Editing an antibody Fv against Malacoplasma cytidine deaminase

The target is cytidine deaminase from Malacoplasma, an enzyme that converts cytidine to uridine.

Target sequence: MNTKLIFDKLMELKENAYVPYSDFYVSAIVKSNGKYYYGVNIENSSYPVTLCAERSAIAAAISSGNRSIDEVYLLTKSNGFGMPCGMCRQFMSDFMKDDDQKIYVFNKFGQYKIYTIGEILKNRFTHEDLINR

The site consists mostly of loops, with a few helical residues, and mixes aromatic rings with charged side chains. The binder is an antibody Fv with a heavy chain (HC) and a light chain (LC).

Starting design: VH: EVQLVQSGAEVKKPGESLKISCKGSGYDFTNDWIGWVRQMPGKGLEWMGIIFFHNSVTRYSPSFQGQVTISADKSISTAYLQWSSLKASDTAMYYCARRNVWARPSQFKIYWGQGTLVTVSS VL: QSVLTQPPSVSGAPGQRVTISCTGSSSNMGDRDVVHWYQQLPGTAPKLLIYGDDDRASGVPDRFSGSKSGTSASLAITGLQSEDEADYYCQSTNSSTYTSVFGGGTKLTVL

Modelled complex:
Amino acid sequence: MNTKLIFDKLMELKENAYVPYSDFYVSAIVKSNGKYYYGVNIENSSYPVTLCAERSAIAAAISSGNRSIDEVYLLTKSNGFGMPCGMCRQFMSDFMKDDDQKIYVFNKFGQYKIYTIGEILKNRFTHEDLINR
Amino acid sequence: EVQLVQSGAEVKKPGESLKISCKGSGYDFTNDWIGWVRQMPGKGLEWMGIIFFHNSVTRYSPSFQGQVTISADKSISTAYLQWSSLKASDTAMYYCARRNVWARPSQFKIYWGQGTLVTVSS
Amino acid sequence: QSVLTQPPSVSGAPGQRVTISCTGSSSNMGDRDVVHWYQQLPGTAPKLLIYGDDDRASGVPDRFSGSKSGTSASLAITGLQSEDEADYYCQSTNSSTYTSVFGGGTKLTVL
Repeated sequence: MNTKLIFDKLMELKENAYVPYSDFYVSAIVKSNGKYYYGVNIENSSYPVTLCAERSAIAAAISSGNRSIDEVYLLTKSNGFGMPCGMCRQFMSDFMKDDDQKIYVFNKFGQYKIYTIGEILKNRFTHEDLINR
Repeated sequence: EVQLVQSGAEVKKPGESLKISCKGSGYDFTNDWIGWVRQMPGKGLEWMGIIFFHNSVTRYSPSFQGQVTISADKSISTAYLQWSSLKASDTAMYYCARRNVWARPSQFKIYWGQGTLVTVSS
Repeated sequence: QSVLTQPPSVSGAPGQRVTISCTGSSSNMGDRDVVHWYQQLPGTAPKLLIYGDDDRASGVPDRFSGSKSGTSASLAITGLQSEDEADYYCQSTNSSTYTSVFGGGTKLTVL
């Protein structure tokens, strides 16, 4: 799919976001082994239980038998380019082992920026943060 | 269509308790978010808190935490705002506002009650 | 909590464009926080104008528009009319706590 079709799909998907608490929708598409998997954020009244759109999409890809994510496409409600949260960045890193793998971040107007997984991991959690869980 | 009807105006003395109501007219609003907003005379709007009716979760503004109680009775489709001991500074107009929890992002609407005037004076 | 900062008043002549600013901080108006705008006519309950930063509520003319950039939001009114004379409030909903805060309000006077 080209970026125009991906944006149109992201805009369709966002209508399925479950965001009764904040009204802040996110939709995500991930590419794995030539196929596309979809996710939206699913809020919970206890915020730490909330499932982000990226993790929702990756869960769909893994549940379909995949073990890697090739590319990520995000749409947020923001007029700017909303970045994945730290938990979602860490989650994606286990499935995107090539630092040059691309993450497309769209705004609601269809404009986008391209980042790599390596770029967004510059602020990764410390070894202590990961192991002490 | 959902309508919010608030209880009538109240005149109270300091130290008295009060419970005002916000009832969904013609519909069961157990699937709604009900928020409470204070407007002191000649002043702006202040967000007090919200009850997420379908799971009974409440959230309060830090300024109102411990000052009021927000609650609901699902059997009569009614949300409440309650004080255990009123102060003269509680004199204000109190609005309730509603959003349906199942509305999709593109179907966003907020409905407002007519307001309840509370006057606290000795 | 802190209120969002709005100018206490703005004014404009009929047919002109006015803007009303709403400024917060990263803690109450960050990238993941959602801004709504309300109009309040004297003696009435508030009415939703703009939701989700820039989406018009049903029945609101397209001369009303909203925007948000950084920690600031703006309501623009073009083609100003006498019936636009009212108080205007921004509200920001925090995506982490699910709590909200209003701006201090802006009185719009049509000259």

Numbering is sequential along each chain shown. Binder residues carry HC or LC, and all others belong to the target. At the start, the Fv covers the target loop from Tyr18 to Tyr25 and reaches Glu15, the area around Ser45, Lys77 and Lys108. All structures and outcomes here are a model's predictions, plausible but untested by experiment. Each candidate is made from, and compared with, the baseline, meaning the best design so far.

1. What does HC Ser106Asp + LC Arg32His + LC Ser96Thr do? The model finds this candidate less likely to bind, so the baseline stays. In the baseline, HC Ser106 hydrogen-bonds to Glu15, LC Arg32 rests against Phe24, and LC Ser96 grazes Tyr47. The candidate cannot be placed reliably on the target. An aspartate beside Glu15 may be repelled, but the edits cannot be judged separately.

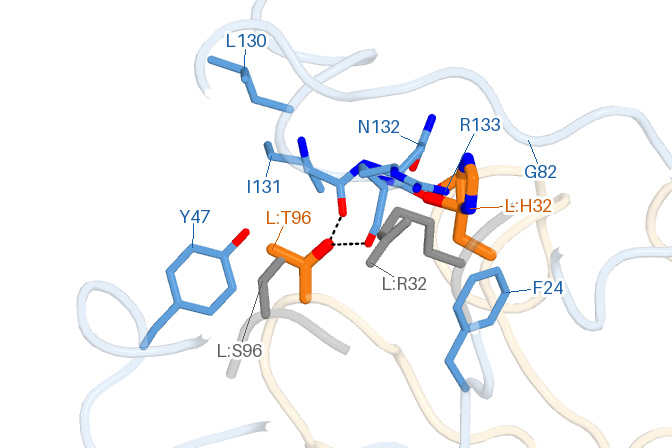
LC Arg32His and LC Ser96Thr, with old side chains in gray, new ones in orange, and target residues including Phe24 and Tyr47 in blue. Each close-up shows one of several predicted models, with close polar atoms joined by dashes; only those that persist from model to model count as bonds in the text.

2. How does HC Pro105Asn fare? Binding is predicted to be less likely, and the edit is dropped. The proline, in CDR-H3, lies against Glu15 and Tyr25, while the asparagine version has no dependable pose. A short polar side chain may fail to make up for the ring's packing and its restraint on the loop.

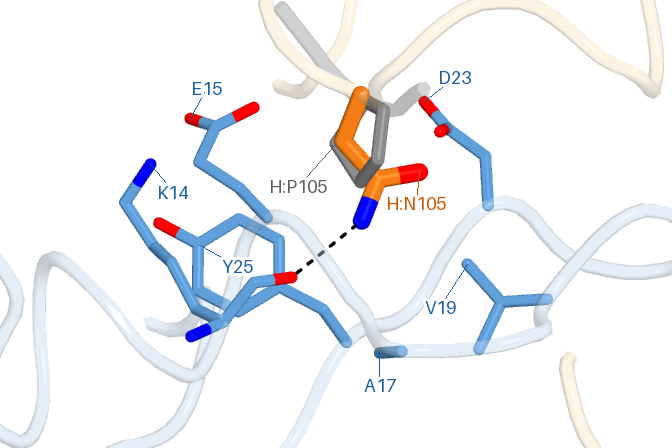
HC Pro105Asn with target Glu15, Asp23 and Tyr25.

3. What comes of HC Arg104Lys + LC Tyr98Trp? By the model, it is about as likely to bind as the baseline, which is kept. HC Arg104 hydrogen-bonds to Asn16 and the Glu15 backbone. LC Tyr98, in CDR-L3, sits among Tyr21, Ser22, Glu43 and Ser45 and hydrogen-bonds to the Asn44 backbone. The new contacts are uncertain, but both swaps are conservative, one keeping a positive charge and the other a ring with a hydrogen-bond donor.

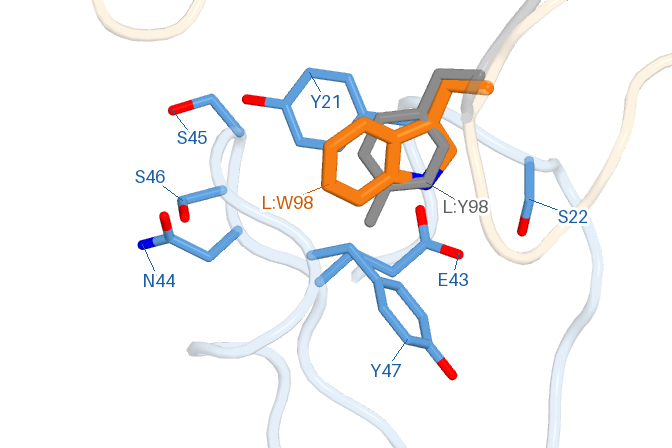
LC Tyr98Trp with target Tyr21, Asn44 and Ser45.

4. What about LC Tyr98Leu alone? It lowers the modelled likelihood of binding and is set aside. No trustworthy pose emerges. Leucine is shorter than tyrosine and has no polar tip, so it probably gives up the bond to the Asn44 backbone and some packing around Tyr21.

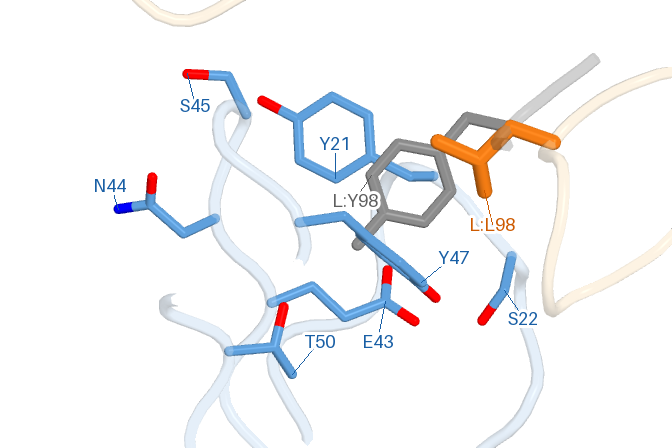
LC Tyr98Leu with target Tyr21, Glu43 and Asn44.

5. How does the design respond to HC His54Met + LC Val34Trp? It becomes less likely to bind in the model, and neither edit is kept. HC His54 has no consistent target contact in this baseline, whereas LC Val34 in CDR-L1 fits against Asp23, Phe24 and Lys77. Tryptophan may be too bulky there, though the paired edit and an unresolved pose leave that unproven.

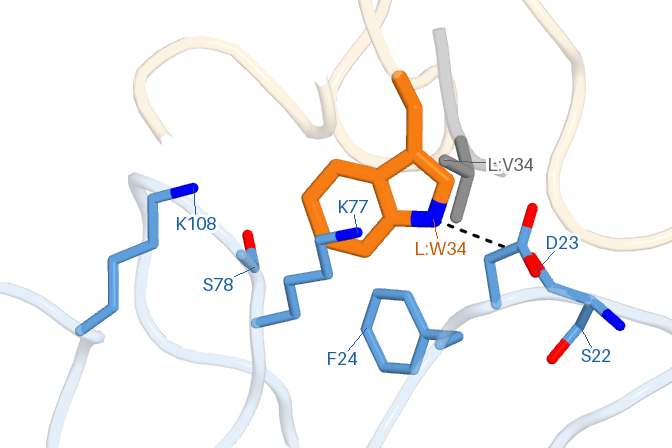
LC Val34Trp with target Asp23, Phe24 and Lys77.

6. What follows from HC Phe52Tyr + HC Arg99Tyr + HC Arg104Leu? The predicted chance of binding falls, so the baseline holds. HC Phe52 leans on Tyr21, and HC Arg99 forms a salt bridge with Asp23 and hydrogen-bonds to the Pro20 backbone. The candidate's placement is uncertain. Removing positive charge beside both Asp23 and Glu15 is a plausible cause.

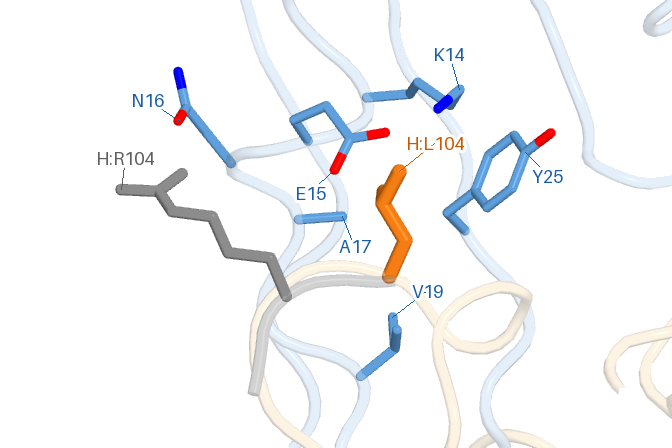
HC Arg104Leu laid onto the baseline's pose, with target Glu15 and Asn16.

7. And HC Arg99Tyr + HC Arg104Tyr + LC Arg32Ile? The model rates it less likely to bind, and it is discarded. The replaced arginines meet Asp23, Glu15 and Phe24 respectively, and their substitutes cannot be located with confidence. Tyrosine can donate a hydrogen bond but cannot form a salt bridge, so lost charge may again matter.

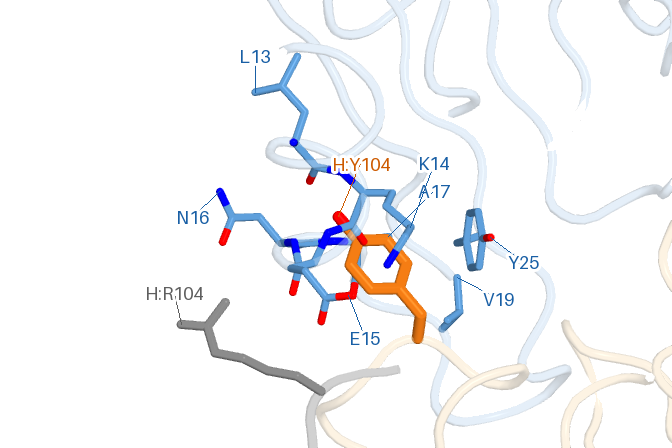
HC Arg104Tyr laid onto the baseline's pose, with target Lys14, Glu15 and Asn16.

8. Where does HC Arg104His + HC Ser106Arg lead? To a design computed to be less likely to bind, leaving the baseline unchanged. Both original residues hydrogen-bond to Glu15, and no clear pose shows what replaces those bonds. Histidine is shorter than arginine and mostly neutral, and a new arginine nearby apparently does not compensate.

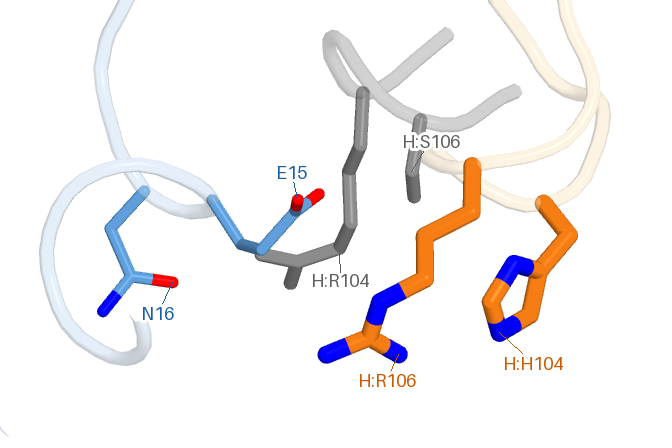
HC Arg104His and HC Ser106Arg laid onto the baseline's pose, with target Glu15 and Asn16.

9. What does HC Ser106Arg do by itself? It makes binding less likely by the model and is not kept. Serine engages Glu15 through both backbone and hydroxyl, while the arginine version has no settled pose. Although arginine complements the glutamate's charge, this spot seems to need a small side chain that bonds at close range.

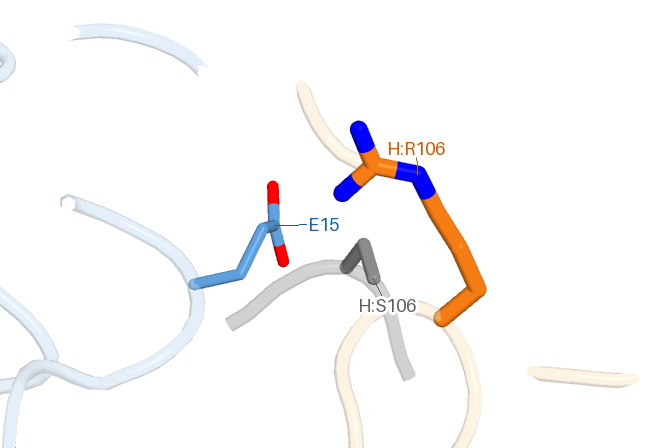
HC Ser106Arg with target Glu15.

10. What happens with HC Arg104Lys + HC Pro105Gln? The model finds it far more likely to bind, and it becomes the baseline. HC Lys104 keeps the hydrogen bond to Asn16 and lies against Glu15 instead of bonding to its backbone. HC Gln105 preserves the packing with Glu15 and Tyr25 and adds a backbone-to-backbone hydrogen bond with Glu15. Elsewhere, HC Arg99 trades its Pro20 bond for one to Tyr25, LC His36 meets Asp23, LC Val34 leaves Lys77, and LC Tyr98 leaves Ser22. Replacing proline frees a backbone NH, but asparagine did that too in candidate 2, so glutamine's length or its pairing with lysine probably matters.

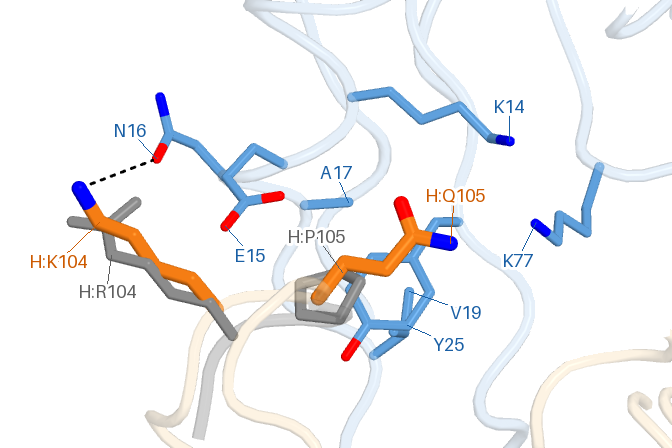
HC Arg104Lys and HC Pro105Gln with target Glu15, Asn16 and Tyr25.

11. What is the effect of HC Lys104Glu? Binding becomes far less likely in the model, so lysine stays. Its contacts with Glu15 and Asn16 give way to an uncertain pose. This lone edit reverses the charge beside Glu15, making repulsion the likely explanation.

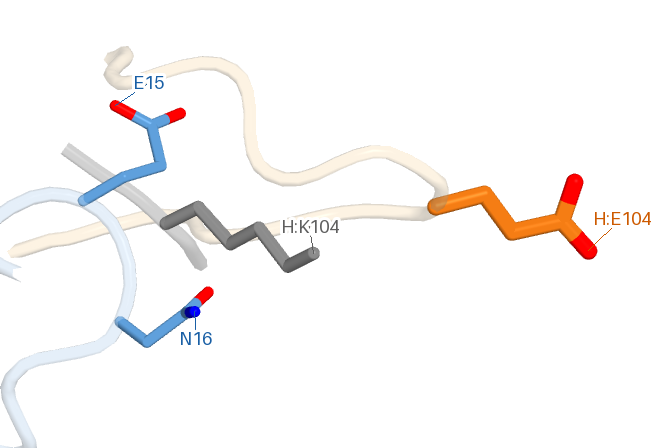
HC Lys104Glu laid onto the baseline's pose, with target Glu15 and Asn16.

12. How does HC Phe52Tyr + HC Arg99Lys + LC Thr93Pro compare? It is more likely to bind, by the model, and all three edits enter the baseline. HC Lys99 retains the Asp23 salt bridge, also packs against that residue, and hydrogen-bonds to the Pro20 backbone in place of Tyr25. HC Tyr52 loses steady contact with Tyr21, and LC Pro93 touches Ser22 as threonine did. Lysine may fit more closely and proline may stiffen CDR-L3, but no single edit can be credited.

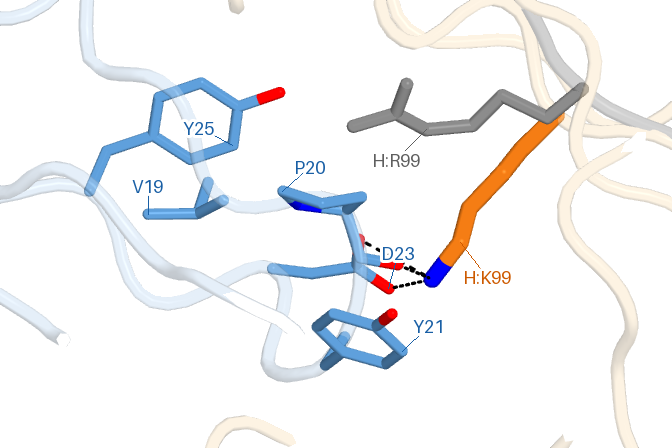
HC Arg99Lys with target Pro20, Asp23 and Tyr25.

13. What does HC Val57Thr + HC Phe108Tyr + LC Asp31Glu bring? The predicted likelihood of binding is little changed, and the baseline stands. HC Tyr108 adds a hydrogen bond to its packing with Asp23, while HC Thr57 only brushes Ser45, where valine packed. The LC Asp31 salt bridge to Lys77 is lost, and LC Asp54 forms one instead. The gains and losses may cancel.

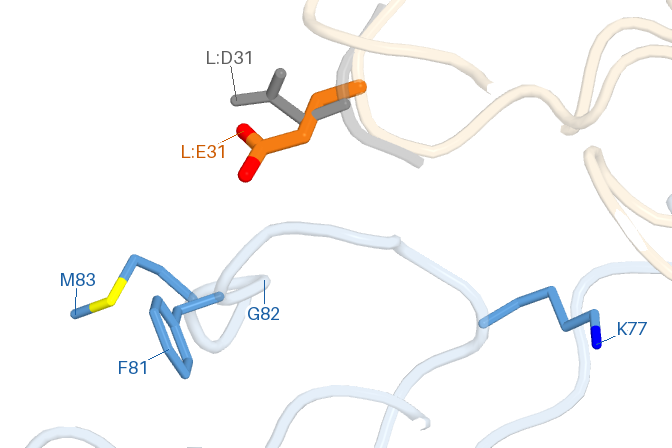
LC Asp31Glu with target Lys77, Phe81, Gly82 and Met83.

14. How does HC Phe29Leu turn out? The model judges it more likely to bind, making it the new baseline. Neither side chain at this CDR-H1 position has a lasting target contact, so direct contacts do not explain the result. LC Asp54 gains a salt bridge with Lys77, but that also appeared in candidate 13 without a net benefit. An indirect effect on loop shape is possible.

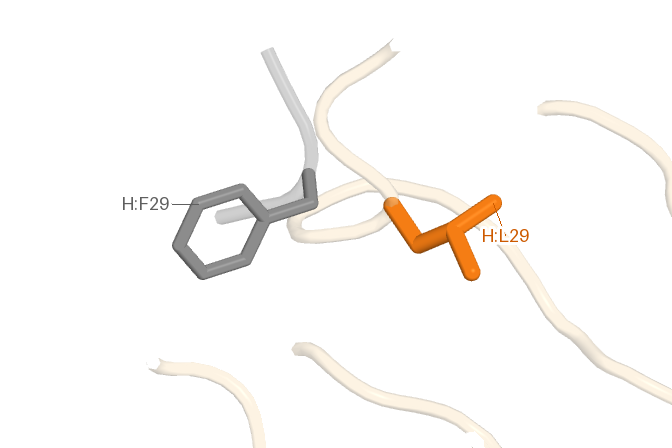
HC Phe29Leu, with no target residue near enough to be drawn.

15. What results from HC Arg59Thr + HC Trp102Phe + LC Tyr98Phe? Modelled binding is less likely, and the edits are dropped. HC Thr59 loses arginine's hydrogen bond to the Ser45 backbone, and HC Phe102 loses tryptophan's contact with Tyr18. LC Phe98 still lies against Tyr21 and Tyr47 but lacks the bonds that tyrosine makes in this baseline to Thr50 and the Asn44 backbone. HC Tyr52, HC His54 and HC Asn55 also lose their baseline contacts with Tyr21 or Tyr18. New contacts from HC Trp33 and HC Lys99 to Pro20, and from HC Ile50 to Tyr21, apparently fall short of compensating.

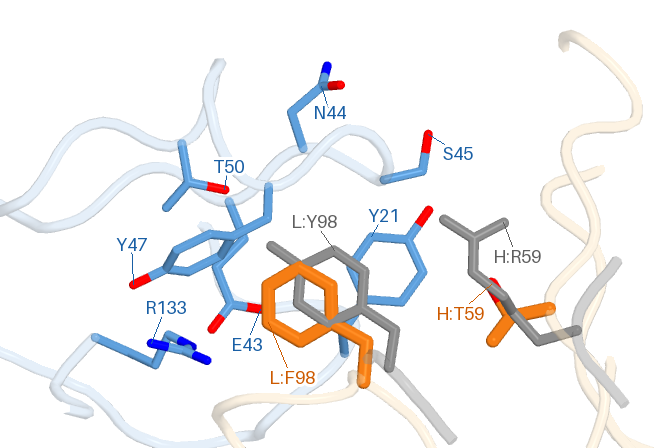
LC Tyr98Phe and HC Arg59Thr with target Tyr21, Asn44, Ser45 and Thr50.

16. What about LC Arg32Ser + LC Tyr98Arg? The model sees roughly the same chance of binding, so the baseline is retained. LC Ser32 still touches Phe24. LC Arg98 loses the Ser45 contact but reproduces the packing with Tyr21 and Tyr47 and the bonds to Asn44 and Thr50, while LC Ser96 settles against Tyr47. Reach and a hydrogen-bond donor seem more important at LC position 98 than a ring.

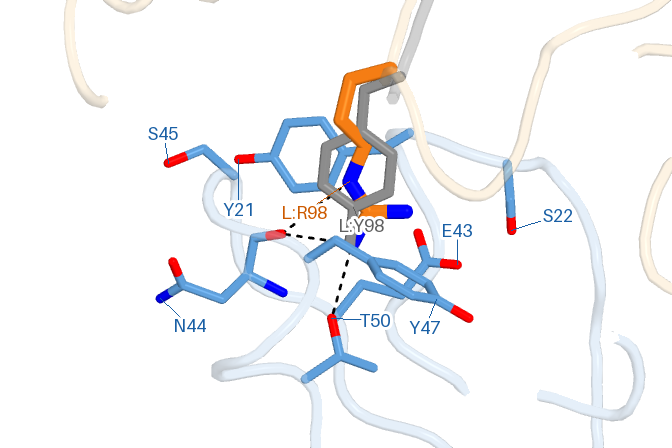
LC Tyr98Arg with target Tyr21, Asn44, Tyr47 and Thr50.

17. How does LC Val34Thr + LC Gly52Pro fare? By the model it is far less likely to bind, and it is not adopted. LC Thr34 keeps valine's contact with Phe24 but loses Asp23. LC Pro52 presses against Lys77, which glycine only skimmed. These modest shifts hardly explain so large a drop, though proline may distort the CDR-L2 backbone.

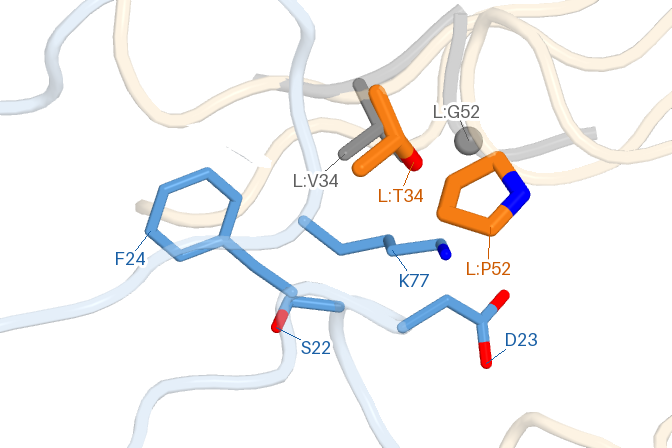
LC Val34Thr and LC Gly52Pro with target Asp23, Phe24 and Lys77.

The best design overall is candidate 14, which the model finds far more likely to bind than the start, with a confidently predicted interface. It carries HC Phe29Leu + HC Phe52Tyr + HC Arg99Lys + HC Arg104Lys + HC Pro105Gln + LC Thr93Pro.

Final design: VH: EVQLVQSGAEVKKPGESLKISCKGSGYDLTNDWIGWVRQMPGKGLEWMGIIYFHNSVTRYSPSFQGQVTISADKSISTAYLQWSSLKASDTAMYYCARKNVWAKQSQFKIYWGQGTLVTVSS VL: QSVLTQPPSVSGAPGQRVTISCTGSSSNMGDRDVVHWYQQLPGTAPKLLIYGDDDRASGVPDRFSGSKSGTSASLAITGLQSEDEADYYCQSPNSSTYTSVFGGGTKLTVL

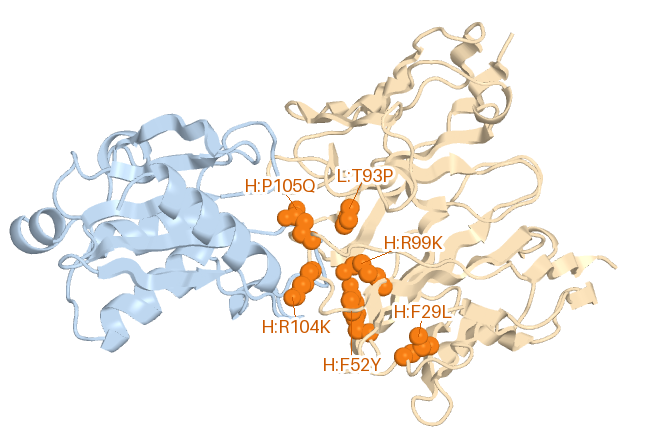
The whole final complex, with the target in pale blue, the binder in pale orange, and side chains that differ from the start as orange spheres.

What does this target want from a binder? The predictions favor a CDR-H3 that meets its acidic residues with positive charge: HC Lys99 at Asp23 and HC Lys104 at Glu15. They also favor hydrogen bonds to Glu15 from the backbone of HC Gln105 and from a small HC Ser106. At LC position 98, they favor a long hydrogen-bond donor, such as tyrosine or arginine, that reaches Asn44 and Thr50.

Around these positions, the modelled interface covers Tyr18, Pro20 and Tyr21 with the aromatic and nonpolar HC Tyr52, HC Val101 and HC Trp102. A compact LC Val34 sits against Asp23 and Phe24, HC Arg59 bonds to the Ser45 backbone, and LC Asp54 and LC Asp55 pair with Lys77 and Lys108. Leucine is favored at HC position 29 despite having no steady contact.

The predictions disfavor HC Lys104Glu strongly, and HC Pro105Asn, HC Ser106Arg and LC Tyr98Leu plainly. With less certainty, because the edits came in groups, they also argue against removing the charge at HC position 99, shortening HC Arg59 or HC Trp102, replacing LC Val34, and putting proline at LC position 52.